Mutating a nanobody against a Bacillaceae helix-turn-helix protein

The target was a helix-turn-helix domain-containing protein from Bacillaceae, possibly just one domain of it.

Target sequence: MEIGPLIKLHRIKQSMTQEDLAAGIVSESYLSKIENQKTDASPEVIALLCERLGIQLNAENEDMIKEKAEEWLRFFMMRIVEKNGTQSTKN

Starting nanobody, numbered sequentially rather than by an antibody scheme: EVQLVESGGGLVQTGDSLRLSCAASGSDFGDGNKAWFRQAPGKQRELVARVNYKGYTTYADFAKVRFTISRDTAKQTVYLQMSSLRPEDTAVYYCAVFHFLDWYWGQGTQVTVSS

The predicted pose of the binder on its target:
């Protein structure tokens, strides 16, 4: 999972608006572009956004954080598939 | 694992102040974001306030002026100071910890504000 979608997922799951997350760091429209992979943000901007979200991102844990987010999505997709009566893949 | 116990709720009058407390244990309390949510009868649970591991706070619009979230890392405790309470603040208040993209909830404490 790329960093932009990771930021978006953590923001949404924590019930934060883009305004809440962006305040004092970037504009809401710029945050939207970051979350949707429409721009490359500087490492400093990414670090501030992650810190605000409570993501303690560093070289030691970055892969673990991304892997847990992908695992969460797999479980979420499994629940949708089971509810719809199909298994194994999500379109 | 995390275990959350809320306290400090009760029946109060319009204009009163009240402090809610949440005691938590487990390795995830110090690492995860903390929050207070509330749920009034017939409504969806909504965020009141949250605080990250560095102490940065975020508030719902209705709470920005009247409520303050804080944490005491040494006591593994998070607080919600509520001031100028109104009848519309009547709800069950839940302490929560964010872990693995989900909130873990306490059992909640009832706050009732009479006119």
């Amino acid at each position: 999972m790329e960093i932009g979608p990771l930021i978006k997922l953590h923001r949404i799951k924590q019930s934060m608006t883009q305004e809440d997350l962006a305040a004092g760091i970037v504009s809401e429209s710029y945050l939207s572009k970051i979350e949707n992979q429409k721009t490359d943000a500087s490492p400093e901007v990414i670090a501030l956004l992650c810190e605000r979200l409570g993501i303690q991102l560093n070289a030691e844990n970055e892969d673990m954080i991304k892997e847990k987010a992908e695992e969460w999505l797999r479980f979420f997709m499994m629940r949708i598939v089971e509810k719809n009566g199909t298994q194994s893949t999500k379109n | 694992e995390v275990q959350l116990v809320e306290s400090g709720g009760g029946l109060v009058q319009t204009g009163d102040s009240l402090r809610l407390s949440c005691a938590a244990s487990g390795s995830d309390f110090g690492d995860g974001n903390k929050a207070w949510f509330r749920q009034a009868p017939g409504k969806q649970r909504e965020l009141v306030a949250r605080v990250n591991y560095k102490g940065y706070t975020t508030y719902a619009d209705f709470a920005k002026v009247r409520f303050t979230i804080s944490r005491d890392t040494a006591k593994q405790t998070v607080y919600l100071q509520m001031s100028s309470l109104r009848p519309e603040d009547t709800a069950v208040y839940y302490c929560a910890v964010f872990h693995f993209l989900d909130w873990y909830w306490g059992q909640g404490t009832q706050v009732t504000v009479s006119s």

All structures and binding outcomes here were predicted by computer, and none was measured.

The first design carried K54D in CDR2, where the lysine had packed against target E51. Predicted binding held about level, and the starting nanobody remained the running best. D54 formed a salt bridge with target R52, and binder R50 gained one with target D20 but lost its contacts with target Q14 and M16. The gains and losses may have cancelled.

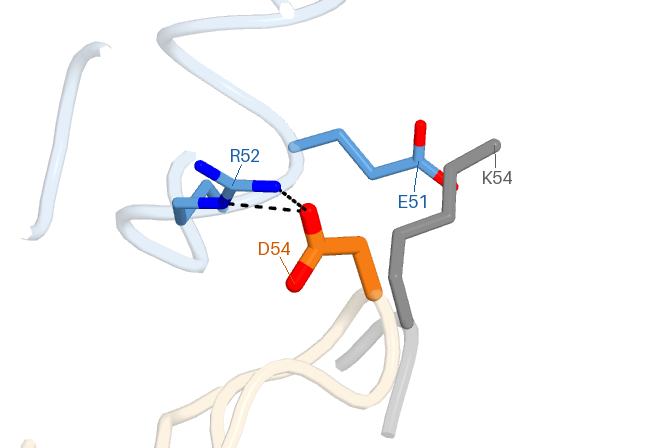
K54D beside target E51 and R52, with the old side chain gray, the new one orange and target residues blue. The close-ups each come from a single predicted structure, whose polar contacts are dashed; some don't hold up in repeat predictions, and the text doesn't count them.

F98V changed a CDR3 residue that had rested on target K13 and Q14. The modelled grip loosened greatly, and no reliable binding pose emerged. Valine was probably too short to cover the surface the ring had reached.

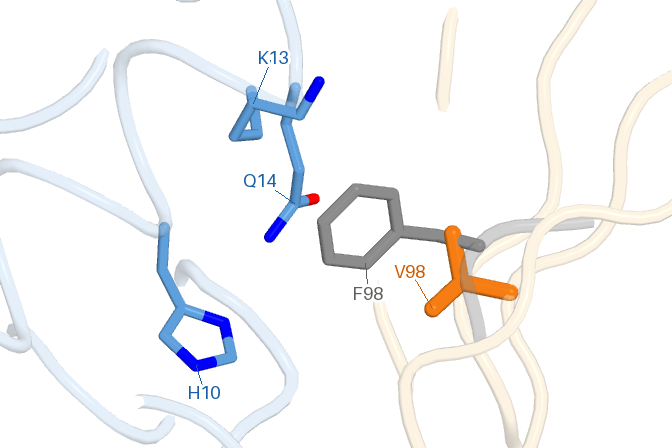
F98V, overlaid on the earlier pose, with target H10, K13 and Q14.

Y53Q/T58S/L101M followed. In CDR2, Y53 had lain against target G54 and Q56, and T58 against target D20; in CDR3, L101 had sat among target L9, H10, K13, A69 and W72. Predicted binding was weaker, with the complex left uncertain. Lost packing was plausible, but no single mutation could be blamed.

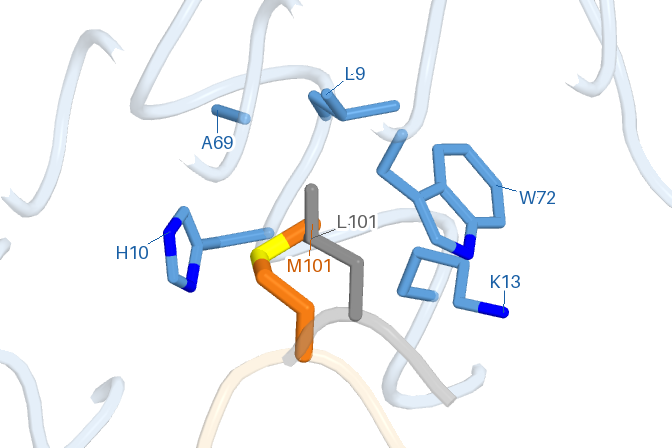
L101M with target L9, H10, K13, A69 and W72.

D102M replaced a CDR3 aspartate that had made a salt bridge with target K13 and a hydrogen bond to target W72. By prediction, this was a far weaker binder than the running best, and it had no dependable pose. An acidic side chain probably suited this lysine-bearing surface better than a nonpolar one.

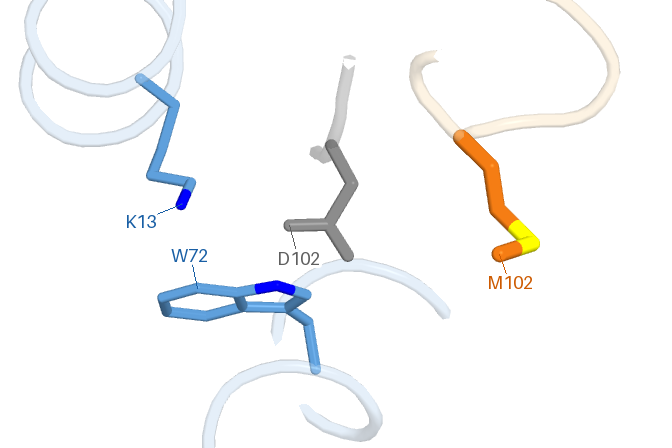
D102M, overlaid on the earlier pose, with target K13 and W72.

R50S/N52K/Y53H altered CDR2. R50 had hydrogen bonded to target Q14 and the backbone of target R52 while touching target M16. N52 had bonded to the backbone of target E51, and Y53 had covered target G54 and Q56. Next to the running best, the variant was computed to bind much worse, and could not be placed with confidence. Serine likely fell short of the arginine's partners, though the other mutations may also have contributed.

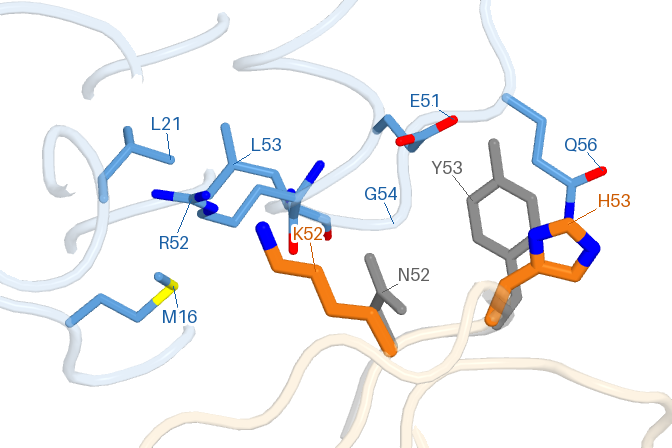
N52K and Y53H, overlaid on the earlier pose, near target E51, R52, G54 and Q56.

L101D put an acid where leucine had nestled among target L9, H10, K13, A69 and W72. The design was predicted to be a far worse binder and yielded no trustworthy pose. Burying a charge in this largely nonpolar pocket probably cost more than nearby target K13 could repay.

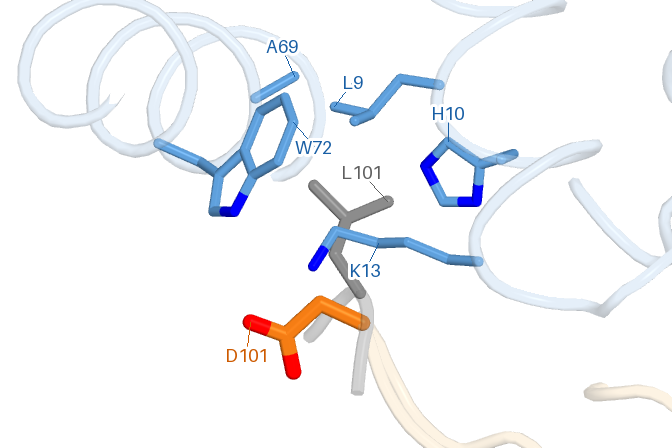
L101D with target L9, H10, K13, A69 and W72.

R50Y/F98L/L101F changed the arginine bonded to target Q14 and R52, the ring on target K13 and Q14, and the leucine beside target W72. Predicted binding worsened sharply, and the pose was unresolved. Losing the arginine's hydrogen bonds or the ring at binder position 98 could have explained it, but this design did not separate the mutations.

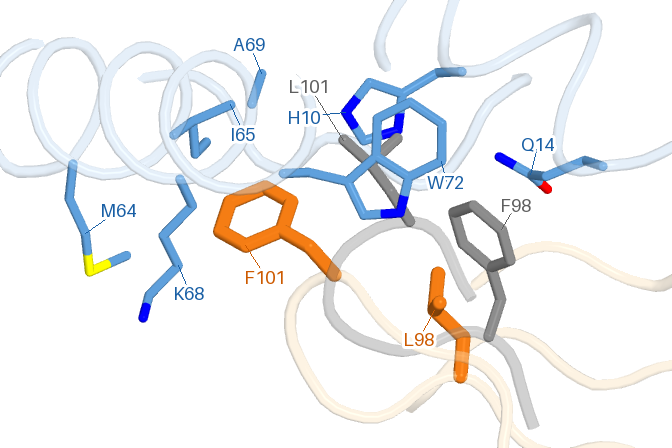
F98L and L101F, overlaid on the earlier pose, near target H10, Q14, K68, A69 and W72.

D31P/N33L/Y56L came next. In CDR1, D31 had grazed target Q56, and N33 had hydrogen bonded to target Q14 and the backbone of target L53. Y56 in CDR2 had packed against and bonded to target R52. The computed hold on the target slackened greatly, leaving no credible pose. Neither leucine side chain could supply the old hydrogen bonds, and proline may have strained the loop.

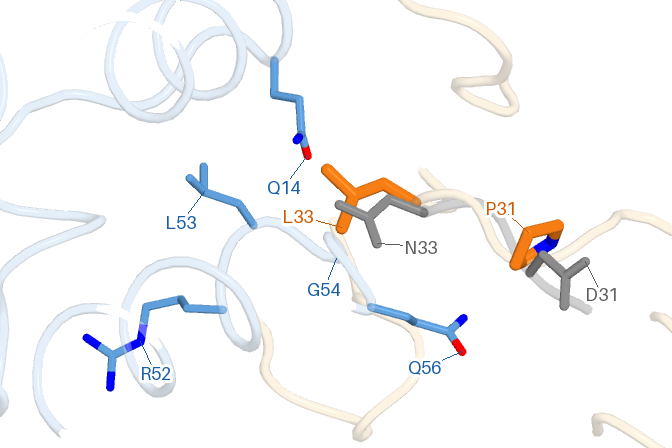
D31P and N33L, overlaid on the earlier pose, near target Q14, L53 and Q56.

In Y53M/Y59G/L101R, Y53 had contacted target G54 and Q56, Y59 had had no lasting target contact, and L101 had occupied the pocket by target L9 and W72. Modelled binding was much weaker, with no settled arrangement. A charge in the pocket was again a suspect, although glycine might also have destabilized the nanobody.

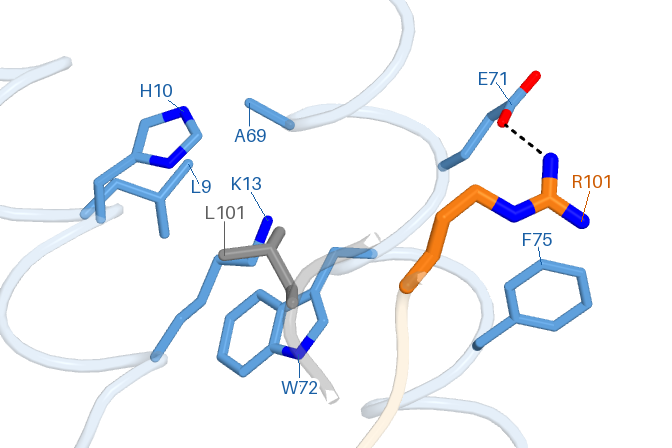
L101R near target L9, H10, K13, A69 and W72.

N33W/Y53T/F100Q replaced the asparagine bonded to target Q14 and L53, the tyrosine on target G54 and Q56, and a CDR3 ring lying against target K68. The result was predicted to be a far weaker binder, its pose uncertain. Tryptophan may have crowded the asparagine's site, but its effect was not isolated.

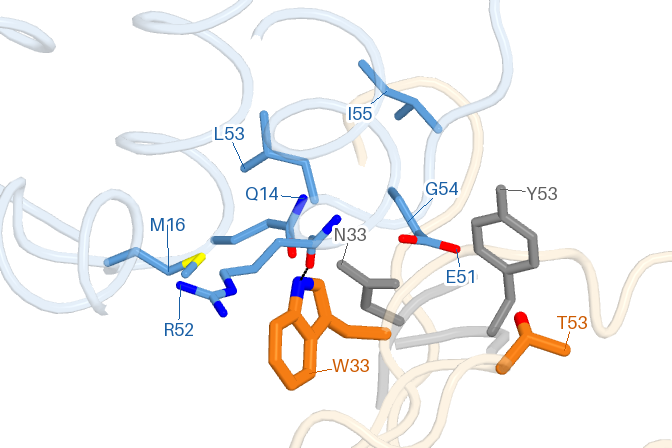
N33W and Y53T near target Q14, E51, L53 and G54.

N33Y changed only the asparagine that linked target Q14 and the backbone of target L53. Compared with the running best, it bound far worse in the prediction and found no reliable pose. The long aromatic side chain probably could not reproduce the compact amide's hydrogen bond geometry.

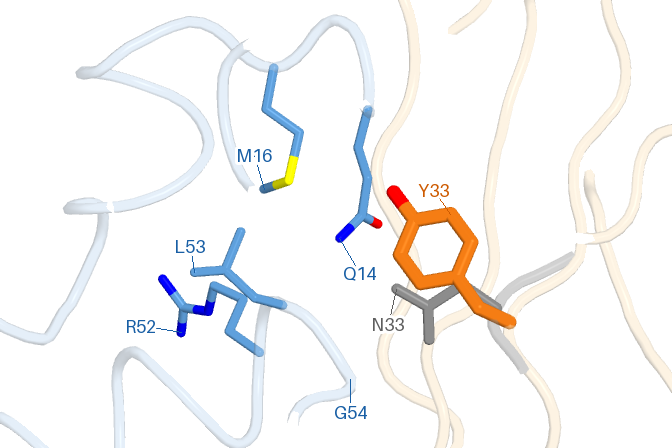
N33Y, overlaid on the earlier pose, near target Q14, L53 and G54.

L101F, this time alone, replaced the leucine among target L9, H10, K13, A69 and W72. It was predicted to be a far better binder and became the running best. F101 kept those neighbors and added target K68, suggesting that the ring filled the pocket more completely. Binder F100 shifted from target K68 toward N61, F98 reached target H10, and framework L47 met target S15. Binder D102 lost its salt bridge with target K13, and Y56 its hydrogen bond to target R52. In hindsight, R50Y/F98L/L101F had probably suffered from its other mutations.

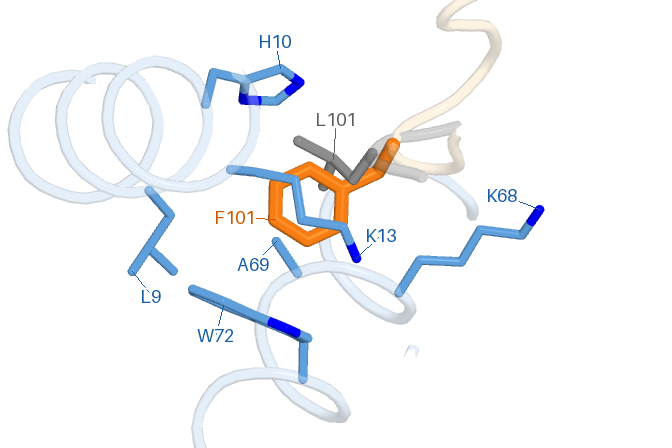
L101F, with the old binder overlaid on the new pose, among target L9, H10, K13, K68, A69 and W72.

On this new background, N33V replaced the amide bonded to target Q14 and L53. Predicted binding fell steeply, and no convincing pose remained. Since valine is compact, bulk alone seemed not to explain the losses here; the asparagine's hydrogen bonds probably mattered.

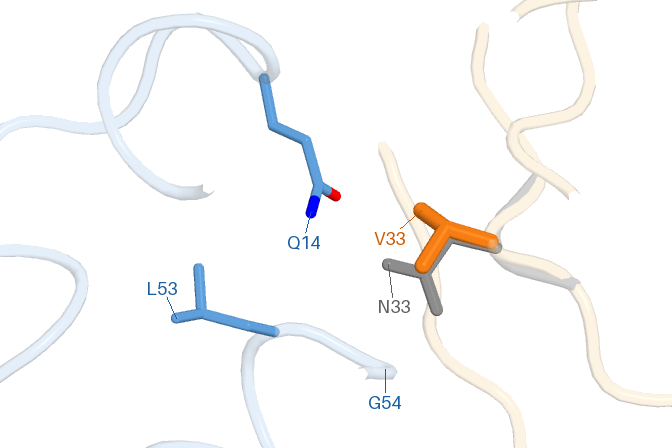
N33V, overlaid on the earlier pose, with target Q14, L53 and G54.

F100G removed the ring that now lay on target N61, M64 and I65. The modelled grip loosened. Glycine only brushed target K68, and the salt bridge from binder D102 moved from target K68 to K13. The likely costs were an uncovered nonpolar patch and a floppier CDR3.

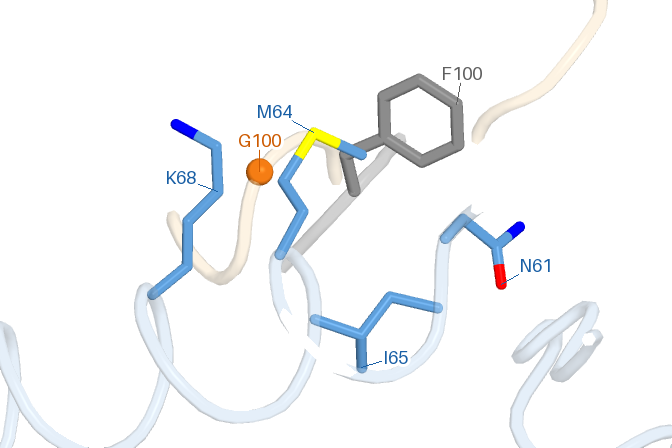
F100G with target N61, M64, I65 and K68.

Y53E replaced a tyrosine that packed on target E51 and G54 in the running best. Computed binding was weaker. E53 hydrogen bonded to target Q56 but gave up the packing, and its charge may have been unwelcome near target E51.

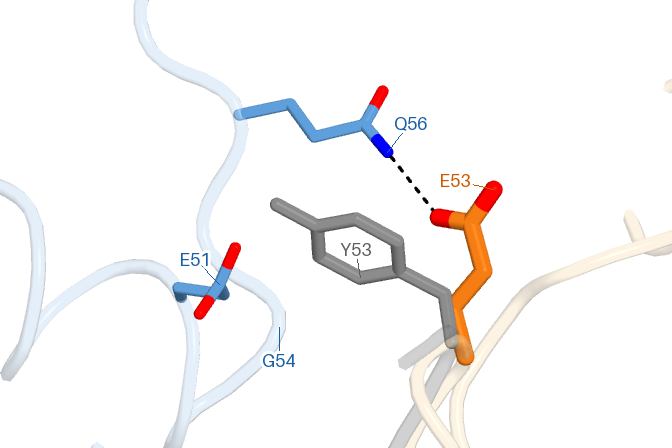
Y53E with target E51, G54 and Q56.

F98Y/F100L/F101L changed the CDR3 rings on target H10, K13 and Q14, on target N61, M64 and I65, and in the pocket by target W72, respectively. The variant was predicted to be a weaker binder than the running best. Y98 hydrogen bonded to target H10 but left K13. L100 lost target M64 while gaining a backbone hydrogen bond to K68, and L101 missed target K13 and W72. Undoing L101F probably accounted for some of the decline.

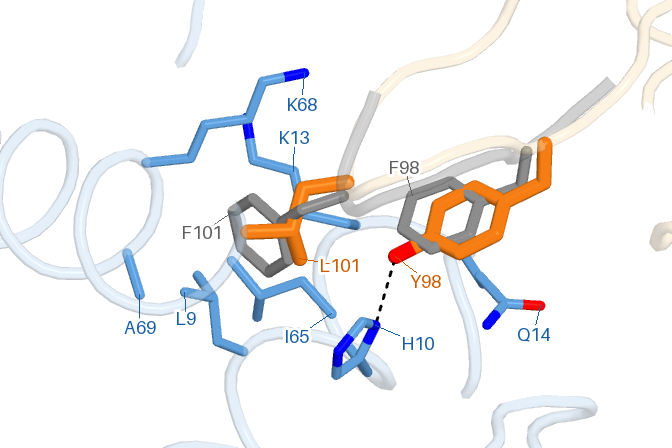
F98Y and F101L near target L9, H10, Q14, K68 and A69.

D31A/G32Y/D102E came next. D31 had barely reached target Q56, G32 had made no steady contact, and D102 had formed a salt bridge with target K68. Against the running best, the variant was modelled to bind better, and all its mutations were carried forward. A31 made a backbone hydrogen bond to target Q56, while Y32 still had no steady partner. E102 packed on target K68 without the salt bridge, and binder W103 added packing on target K13. The contacts did not reveal which mutation helped.

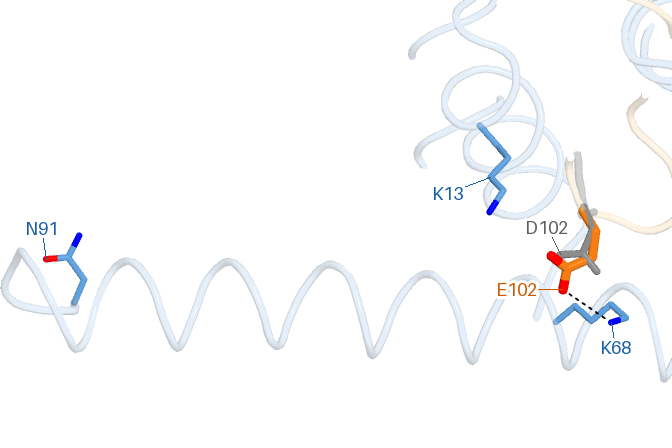
D102E with target K13, K68 and N91.

F98M replaced the ring against target H10, K13 and Q14. The design was a far worse binder by prediction and was set aside. M98 kept target K13 and Q14 but lost H10, and binder N33 lost its hydrogen bond to target Q14, despite new contacts elsewhere. As with valine, the absence of a rigid, flat ring probably unsettled this region.

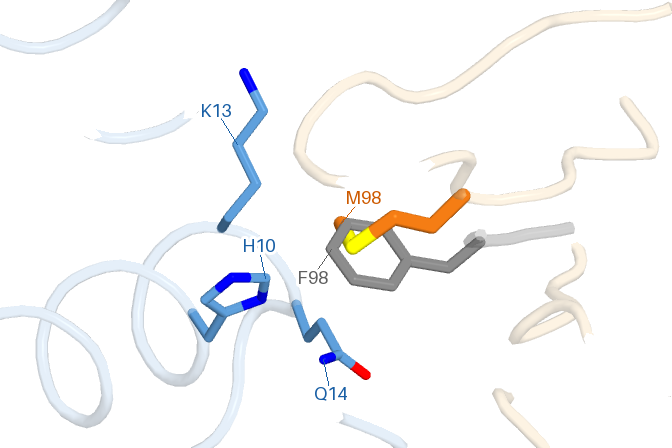
F98M with target H10, K13 and Q14.

F100M changed the ring on target N61, M64 and I65. Predicted binding improved, and the mutation was kept. M100 retained that packing and added a backbone hydrogen bond to target K68. L100 had made such a bond too, but without reaching target M64, so methionine's length and flexibility may have allowed both.

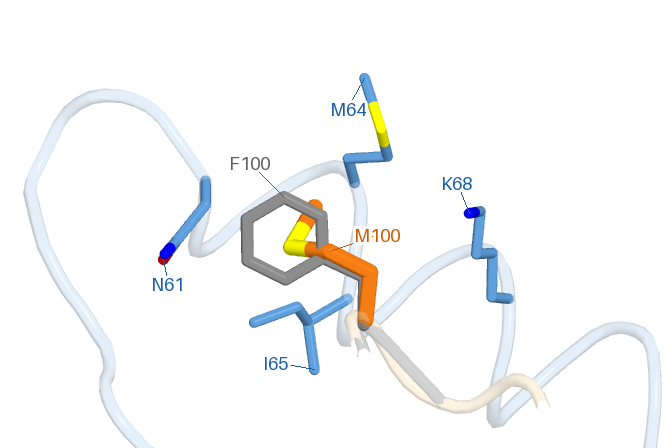
F100M with target N61, M64, I65 and K68.

The best design overall carried D31A/G32Y/F100M/L101F/D102E. It had a confidently modelled interface and was predicted to bind far better than the starting nanobody.

Final sequence: EVQLVESGGGLVQTGDSLRLSCAASGSDFGAYNKAWFRQAPGKQRELVARVNYKGYTTYADFAKVRFTISRDTAKQTVYLQMSSLRPEDTAVYYCAVFHMFEWYWGQGTQVTVSS

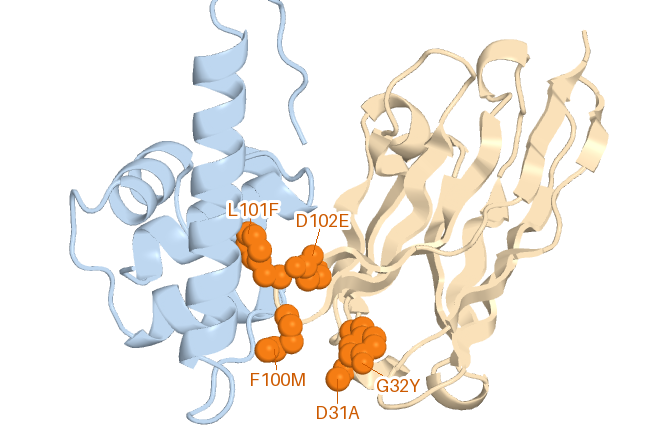
The final complex, with the target pale blue, the binder pale orange and side chains that differ from the start as orange spheres.

For this target, the predictions favored a CDR3 with phenylalanine at binder position 101, filling the pocket of target L9, H10, K13, K68, A69 and W72, and another at 98, against target H10, K13 and Q14. Binder position 100 did best with a long, flexible nonpolar side chain over target N61, M64 and I65, and 102 with an acidic one near target K13 and K68.

In CDR1 and CDR2, they favored asparagine at 33, bonded to target Q14 and the L53 backbone, and tyrosine at 53, lying over target E51, G54 and Q56. Binder R50, N52 and Y56 also supplied hydrogen bonds around target Q14, E51 and R52, though they were never mutated alone, while position 54 tolerated either charge. The predictions argued against a charge at 101, nonaromatic residues at 98, nonpolar or bulky replacements at 33, an acid at 53, glycine at 100 and methionine at 102.